# Side-chain choices in an antibody Fv against a Clostridium DUF2922 protein

The starting design is an antibody Fv, a pair of heavy-chain (HC) and light-chain (LC) variable domains, with no reliably predicted position on its target, a DUF2922 domain-containing protein from Clostridium. All structures and binding outcomes here come from computation, not measurement.

Target sequence: MSKTLKLKFSNASGKNVSINIPNISDAVTSDQVKLLTSDIISKAIFTSQGGSLKKVISADLVENKTTNLLQ

Starting design: VH: EVQLVQSGAEVKKPGSSVKVSCKASGGTFRKFAISWVRQAPGQGLEWMGGIIILLGFKNYAQKFQGRVTITADESTSTAYMELSSLRSEDTAVYYCARDEIGNDNDAPSWGQGTLVTVSS VL: NFMLTQPHSVSESPGKTVTISCTRSSGGKIGKGIYWYQQRPGSAPTTVIYRADKRASGVPDRFSGSIDSSSNSASLTISGLKTEDEADYYCQSGGRFGFDLVFGGGTKLTVL

A model of the two together, with the target as the first chain:
């Protein structure tokens, strides 16, 4: 079963920017995600058309399940 | 200070695979992001893929998708890159480079490089 | 999806100043996520500048980095040029966690 970490930031122009991290480890914690998102902003790791990322809007863990109903 | 030590040079035949190791000493390995970069003779640096160990997240350059596998072993503080279906144009020096999440003084460190020669 | 363009080569005499440019193609603005690597012949790259303008540990203060937003470019400046500075220099953008690292083509610096 795979999970996707969906990160949303605002940039300097006030527009939202999403970064999706697929196949995230089950061992990931909220504190680790906070550290990562803070580091993404402070180190200016990503650029966008509307400027640098300024604020974390959301960090969601999304899981998809597929069940074979013909078994 | 973090040091990255890579495995030794390899000579491979076309169609085979190679697995290069990158052992870290120092720092907190779980917090590393490891990138794999190669350099063909006389050419520039080419990103192949990377791993964020804390997240178990891997990403591969489109050119290498399907041929490259990147893994890490926290118990030995070692990252691995495996390239399959080797061709002569895969002859290059392969480097690992690391960054550490949460480290304010975060200049990337580079391994010494691993020469992989693909020849008949 | 963007490119970083560097001059193929530059040359300058010992004691002088050289500037190596790194220009981002259209599709976004250059930011502080710019890194400069030095690679001497036969050696692995080493980090000279990180986050646009910060010197890596052990790098002499004659190395500096800057951003010019109007030209959408970064620059590596080496003053008091020494023969030991003769190397290939690469800029890199896309962020280390960005998973799509983009390298410039490299600049061969010759010290004559």

Residues are numbered sequentially along each chain, not by an antibody scheme. Each step mutates the incumbent, the best design so far, and is compared with it.

## Step 1. HC Leu55→Trp

HC Leu55→Trp is predicted to be unfavorable for binding. The mutation puts a bulky indole in place of an aliphatic side chain in CDR-H2. Size may be the difficulty, but neither design is placed reliably enough to tell. The starting design remains the incumbent.

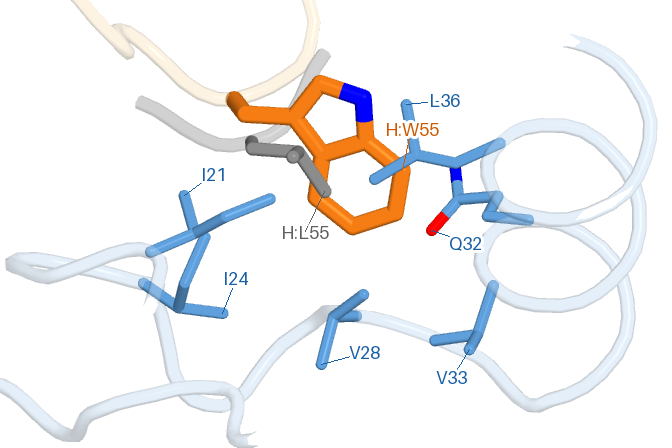
HC Leu55→Trp, with the old side chain gray, the new one orange and target residues, including Ile21, Val28 and Leu36, blue. Here and below, any dashes link polar atoms that lie close in one sampled model; only those that persist from model to model count as bonds in the text.

## Step 2. HC Glu100→Asp + HC Gly102→Asn

For HC Glu100→Asp + HC Gly102→Asn, the predicted outcome is a loss of affinity. The pair shortens an acidic side chain and removes a flexible glycine in CDR-H3. With no dependable pose, the loss cannot be traced to either mutation, and both are dropped.

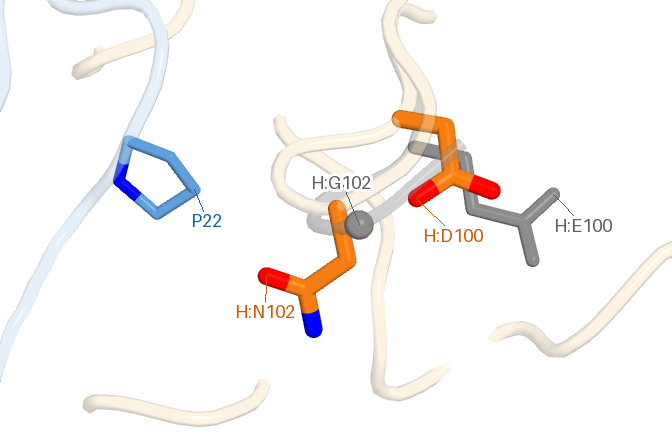
HC Glu100→Asp + HC Gly102→Asn with target Pro22, the old binder superimposed on the new pose.

## Step 3. HC Leu54→Phe + HC Leu55→Tyr

With HC Leu54→Phe + HC Leu55→Tyr in the binder, computed binding worsens. Two adjacent CDR-H2 leucines become larger aromatics, and the complex remains too uncertain to explain the result. Both leucines stay.

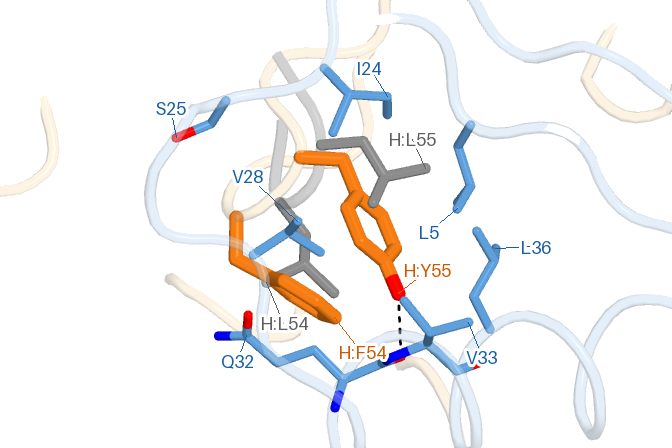
HC Leu54→Phe + HC Leu55→Tyr with target residues including Ile24, Val28, Gln32 and Leu36.

## Step 4. HC Leu54→Val

When HC Leu54→Val is introduced into the incumbent, predicted binding is essentially unchanged. Valine is shorter but still hydrophobic. Neither design settles into a clear pose, so this says little about fit, and the mutation is not kept.

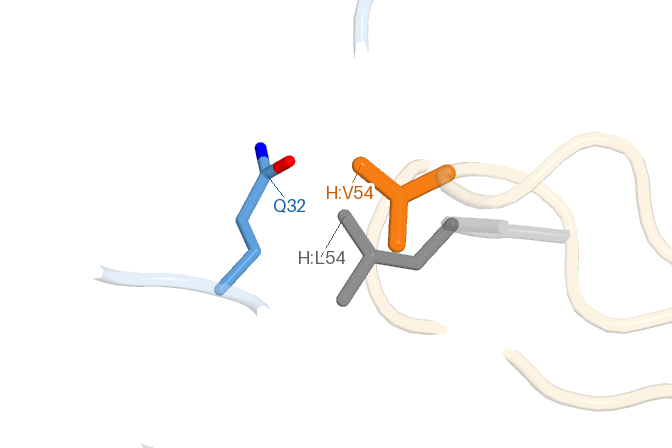
HC Leu54→Val with target Gln32.

## Step 5. HC Arg30→Lys

In the HC Arg30→Lys variant, predicted recognition of the target is greatly improved. This CDR-H1 mutation keeps the positive charge but exchanges a broad guanidinium group for a compact amine. The complex now has a well-defined pose, yet the lysine only grazes target Gln32, so direct contact does not explain the size of the gain. The variant becomes the incumbent.

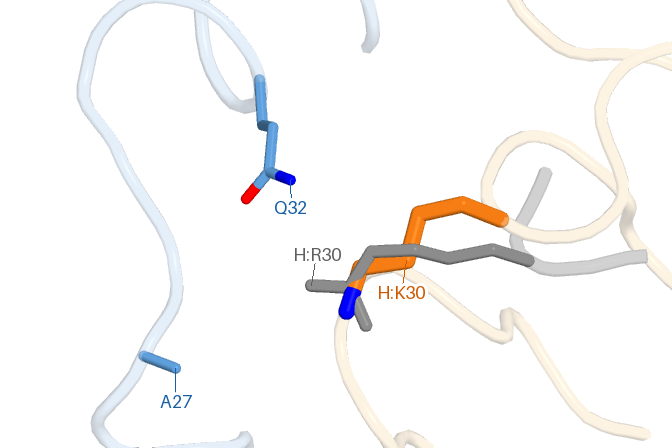
HC Arg30→Lys with target Ala27 and Gln32.

## Step 6. HC Ile101→Asp

HC Ile101→Asp is predicted to be strongly unfavorable. The CDR-H3 isoleucine rests against Leu35, Leu36 and Asp39 on a target helix, whereas the variant can no longer be placed with confidence. A carboxylate probably suits neither the two leucines nor the neighboring acid. Isoleucine stays.

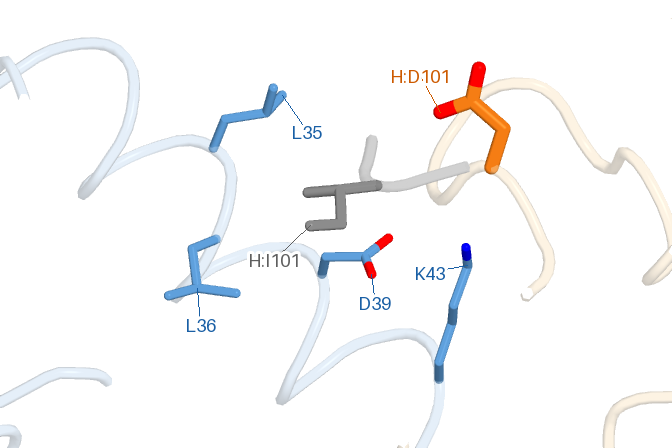
HC Ile101→Asp, overlaid on the earlier design's pose, with target Leu35, Leu36, Asp39 and Lys43.

## Step 7. HC Leu54→Ser + HC Gly56→Tyr

For HC Leu54→Ser + HC Gly56→Tyr, the predicted outcome is a large loss of affinity. Serine only brushes target Gln32, against which leucine packs, and tyrosine gives up glycine's faint contacts with target Asn23 and Ser25. Between them, HC Leu55 loses its packing with target Ile21 and Leu36 and its backbone hydrogen bond to Ser25.

CDR-H2 appears to be unseated, and a new backbone hydrogen bond from LC Gly95 to target Ile45 does not compensate. Either mutation could be responsible, and neither is kept.

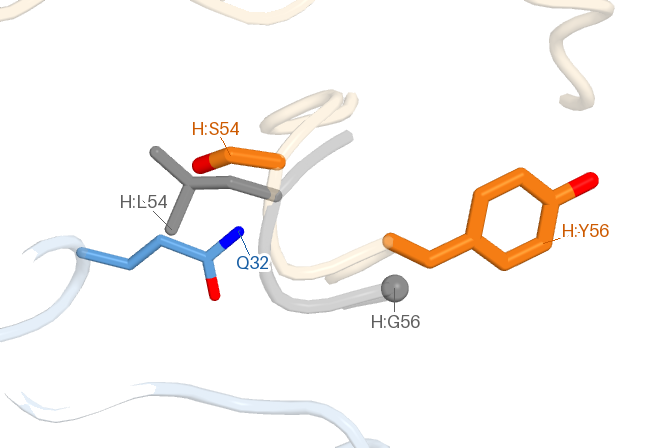
HC Leu54→Ser + HC Gly56→Tyr with target Gln32.

## Step 8. LC Lys29→Asn

With LC Lys29→Asn, modelled binding holds steady. This CDR-L1 position trades a backbone hydrogen bond with target Thr47 for glancing contacts with Thr47, Ser48 and Gln49, suggesting that the bond contributes little. The incumbent stands.

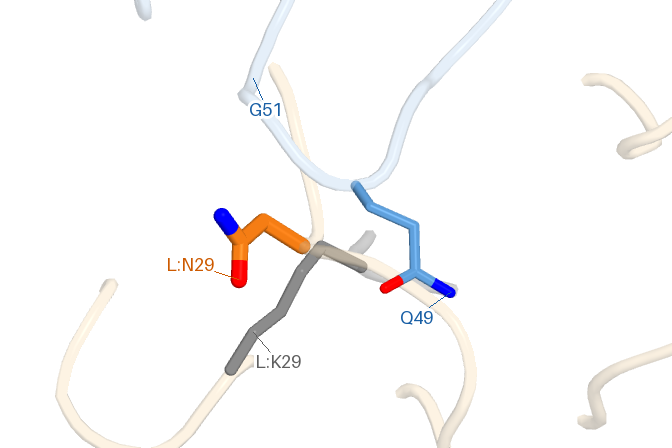
LC Lys29→Asn with target Gln49 and Gly51.

## Step 9. HC Ile101→His

When HC Ile101→His is introduced, predicted binding is greatly weakened. Histidine keeps the contact with target Leu35 and hydrogen-bonds to Asp39, but no longer packs against Leu36. As with aspartate, a polar group seems a poor substitute for aliphatic packing on this helix. Isoleucine is retained.

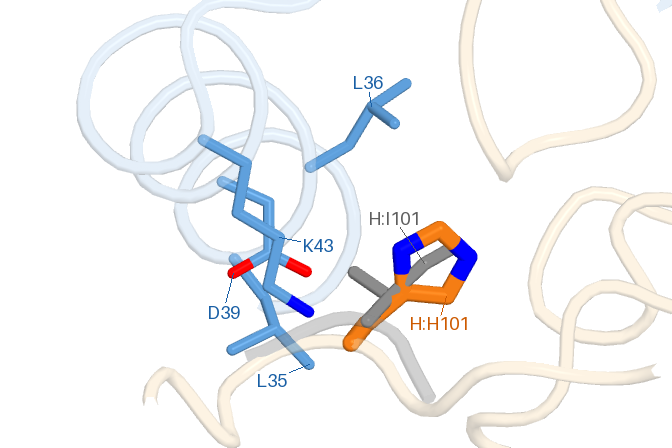
HC Ile101→His with target Leu35, Leu36, Asp39 and Lys43.

## Step 10. HC Phe57→Leu + HC Ile101→Phe

In the HC Phe57→Leu + HC Ile101→Phe variant, computed recognition is far poorer than in the incumbent. Two packing sites change together, one against target Ile21 and Pro22 and one against the helix, and the pose becomes uncertain. Both replacements are hydrophobic, so shape probably matters at one site or both. The pair is dropped.

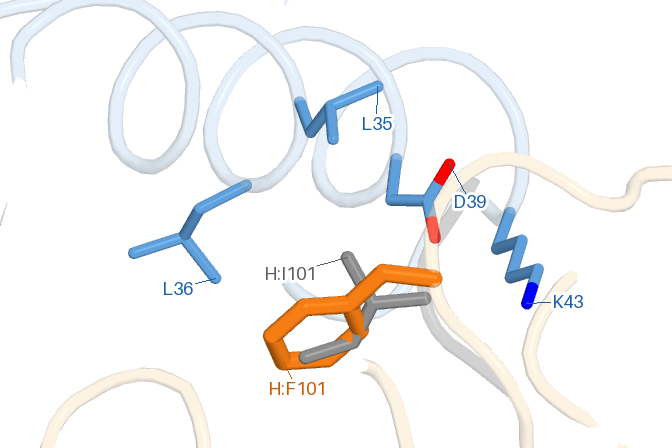
HC Ile101→Phe with target Leu35, Leu36, Asp39 and Lys43.

## Step 11. HC Pro108→Tyr

HC Pro108→Tyr has no appreciable effect on predicted binding. Neither residue makes a lasting target contact from this CDR-H3 position, which may be why so different a side chain is tolerated. Proline stays.

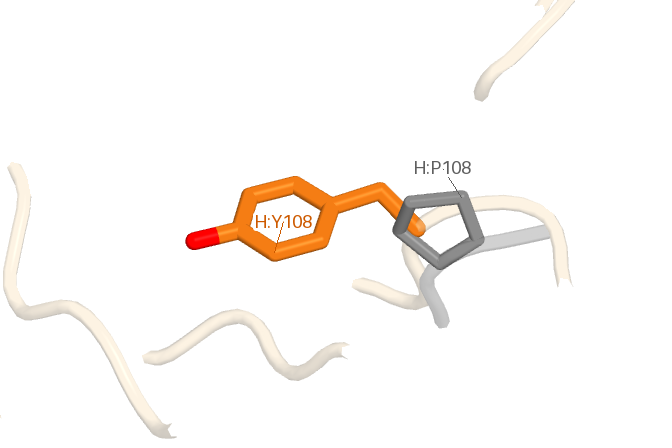
HC Pro108→Tyr, with no target residue near enough to draw.

## Step 12. HC Leu55→Ile + LC Ala56→Pro

For HC Leu55→Ile + LC Ala56→Pro, the predicted outcome is a gain of affinity. Isoleucine keeps leucine's packing against target Ile21, Ile24 and Val28 but lacks its Leu36 contact and backbone hydrogen bond with Ser25. LC position 56, in CDR-L2, has no stable target contact before or after.

These contacts do not account for the gain. A β-branched residue or a proline might stiffen its loop, but neither is tested alone. Both pass into the new incumbent.

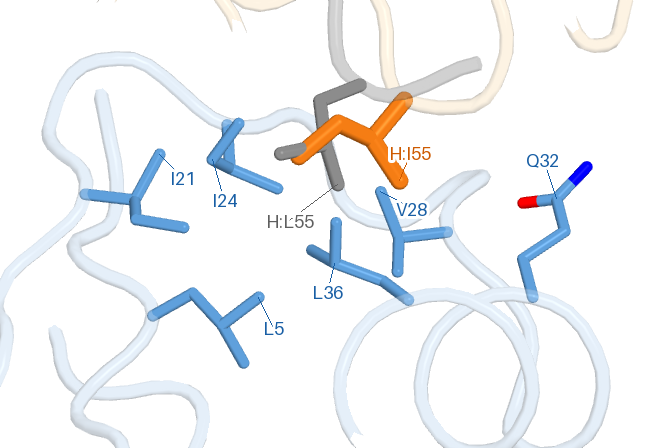
HC Leu55→Ile with target residues including Ile21, Ile24, Val28 and Leu36.

## Step 13. HC Asp104→Thr

With HC Asp104→Thr, expected binding stays about the same. The CDR-H3 aspartate hydrogen-bonds to target Ser42 but lies near the like charge of Asp39. Threonine instead leans on target Lys43. Relief of repulsion may offset the lost bond, and the incumbent is unchanged.

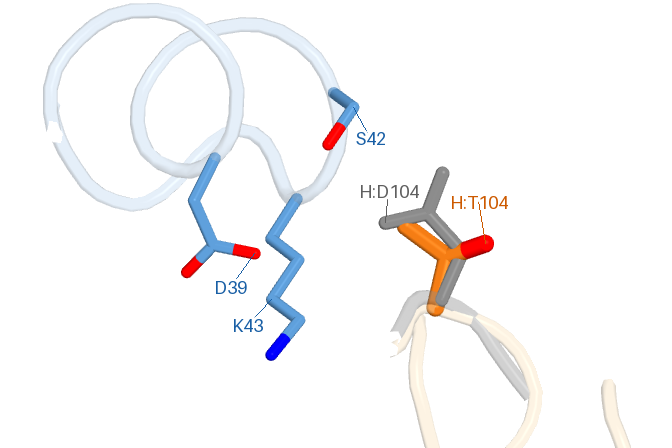
HC Asp104→Thr with target Asp39, Ser42 and Lys43.

## Step 14. HC Glu100→Asp + LC Gly94→Arg

When HC Glu100→Asp + LC Gly94→Arg is introduced, predicted binding is left essentially unchanged. HC position 100 keeps its backbone hydrogen bond to target Lys43, while the CDR-L3 arginine packs against target Ile45, which glycine scarcely reaches.

Elsewhere, HC Ile55 gains the backbone bond to target Ser25 and packing with Leu36, and LC Phe99 meets target Ile40, but HC Ile101 loses Leu36. The added contacts bring no net benefit, and neither mutation is kept.

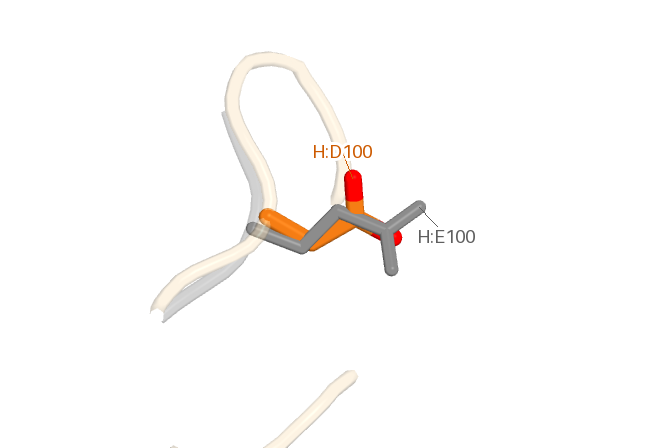
HC Glu100→Asp, with no target residue within drawing range.

## Step 15. LC Gly94→Tyr

In the LC Gly94→Tyr variant, predicted recognition is improved over the incumbent. Tyrosine turns glycine's marginal contact with target Ile45 into packing, plausibly because its ring offers that loop residue a broad nonpolar face.

HC Ile55 again gains the backbone bond to target Ser25, and both it and LC Phe99 now pack against target Leu36, while LC Arg51 loses its packing with target Lys43. Some of the benefit may therefore be indirect. This variant becomes the incumbent.

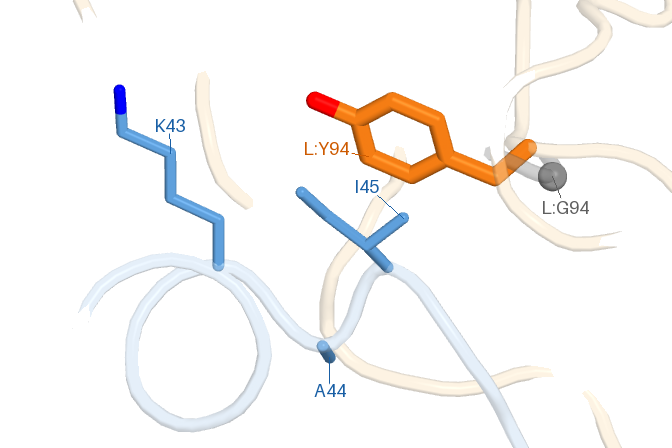
LC Gly94→Tyr with target Lys43, Ala44 and Ile45.

## Step 16. LC Phe97→Ile

LC Phe97→Ile is computed to have essentially no effect on binding. Both the ring and the branched chain merely skim target Phe46, so aromatic character seems dispensable at this CDR-L3 position. The mutation is not carried forward.

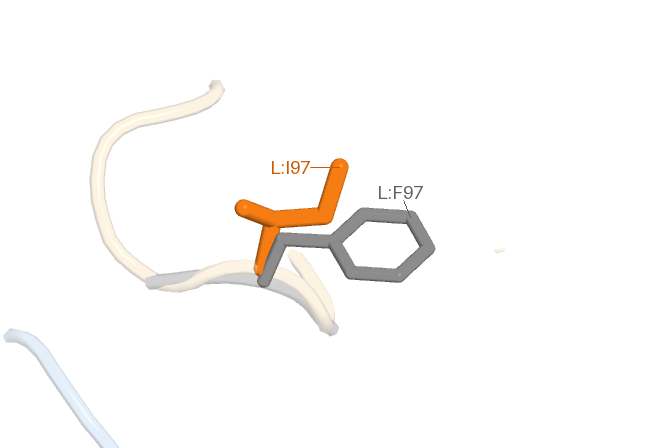
LC Phe97→Ile, with no target residue close enough to show.

## Step 17. LC Phe97→Tyr

For LC Phe97→Tyr, the predicted outcome is little change in affinity. With the added hydroxyl, contact with target Phe46 remains slight, again suggesting a peripheral position. Phenylalanine stays.

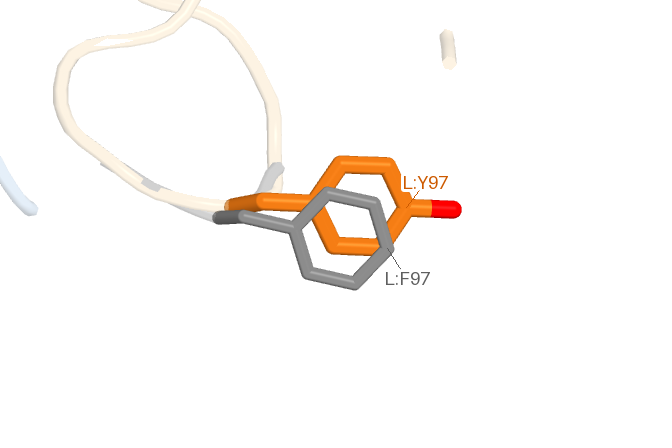
LC Phe97→Tyr, with no target residue near enough to appear.

## Step 18. HC Lys30→Asn + HC Phe57→Leu

With HC Lys30→Asn + HC Phe57→Leu, predicted binding worsens sharply. Asparagine loses lysine's light touch on target Gln32, and leucine keeps the ring's contact with target Ile21 but not Pro22. HC Ile55 also loses its Ser25 bond and Leu36 packing on the target, and LC Phe99 loses target Ile40.

Both variants containing HC Phe57→Leu fare badly, but each also alters another sensitive position, so its own cost is unknown. The incumbent stands.

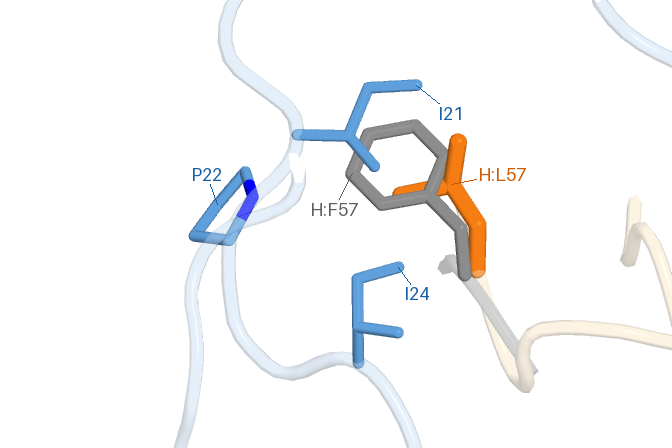
HC Phe57→Leu with target Ile21, Pro22 and Ile24.

## What this target wants from a binder

The best design is that of step 15, carrying HC Arg30→Lys + HC Leu55→Ile + LC Ala56→Pro + LC Gly94→Tyr. It has a confidently modelled interface and is predicted to bind far better than the start.

Final design: VH: EVQLVQSGAEVKKPGSSVKVSCKASGGTFKKFAISWVRQAPGQGLEWMGGIIILIGFKNYAQKFQGRVTITADESTSTAYMELSSLRSEDTAVYYCARDEIGNDNDAPSWGQGTLVTVSS VL: NFMLTQPHSVSESPGKTVTISCTRSSGGKIGKGIYWYQQRPGSAPTTVIYRADKRPSGVPDRFSGSIDSSSNSASLTISGLKTEDEADYYCQSYGRFGFDLVFGGGTKLTVL

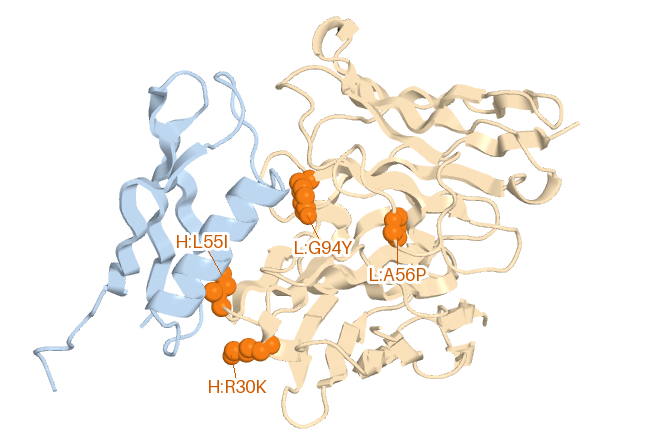
The whole final complex, with the target pale blue, the binder pale orange and side chains that differ from the start as orange spheres.

The predictions favor hydrophobic coverage of the target's helix, strand and loops. Branched aliphatic side chains serve at HC Ile101, against target Leu35, Leu36 and Asp39, and at HC Ile55, against target Ile21, Val28 and Leu36, with a backbone bond to Ser25. HC Leu54 and HC Lys31 add packing against target Gln32 and Leu35, respectively. Among the aromatics, HC Phe57 covers target Ile21 and Pro22, LC Tyr94 covers target Ile45, and LC Phe99 spans target Ile21, Leu36, Ile40, Ile45 and Phe46.

Polar contacts gather at the helix's end. Target Lys43 forms a salt bridge with HC Asp99 and backbone hydrogen bonds with HC Glu100 and HC Asn103. Target Asp39 hydrogen-bonds with HC Gly102, and target Ser42 with HC Asp104 and LC Arg51.

The predictions also favor lysine over arginine at HC 30, for reasons the contacts leave open, and are indifferent to the mutations tried at LC 29, LC 97, HC 104 and HC 108. They argue against polar or charged residues at HC 101. Less certainly, because the evidence comes from paired mutations or unsettled poses, they disfavor bulky aromatics at HC 54 to 56 and removal of the ring at HC 57.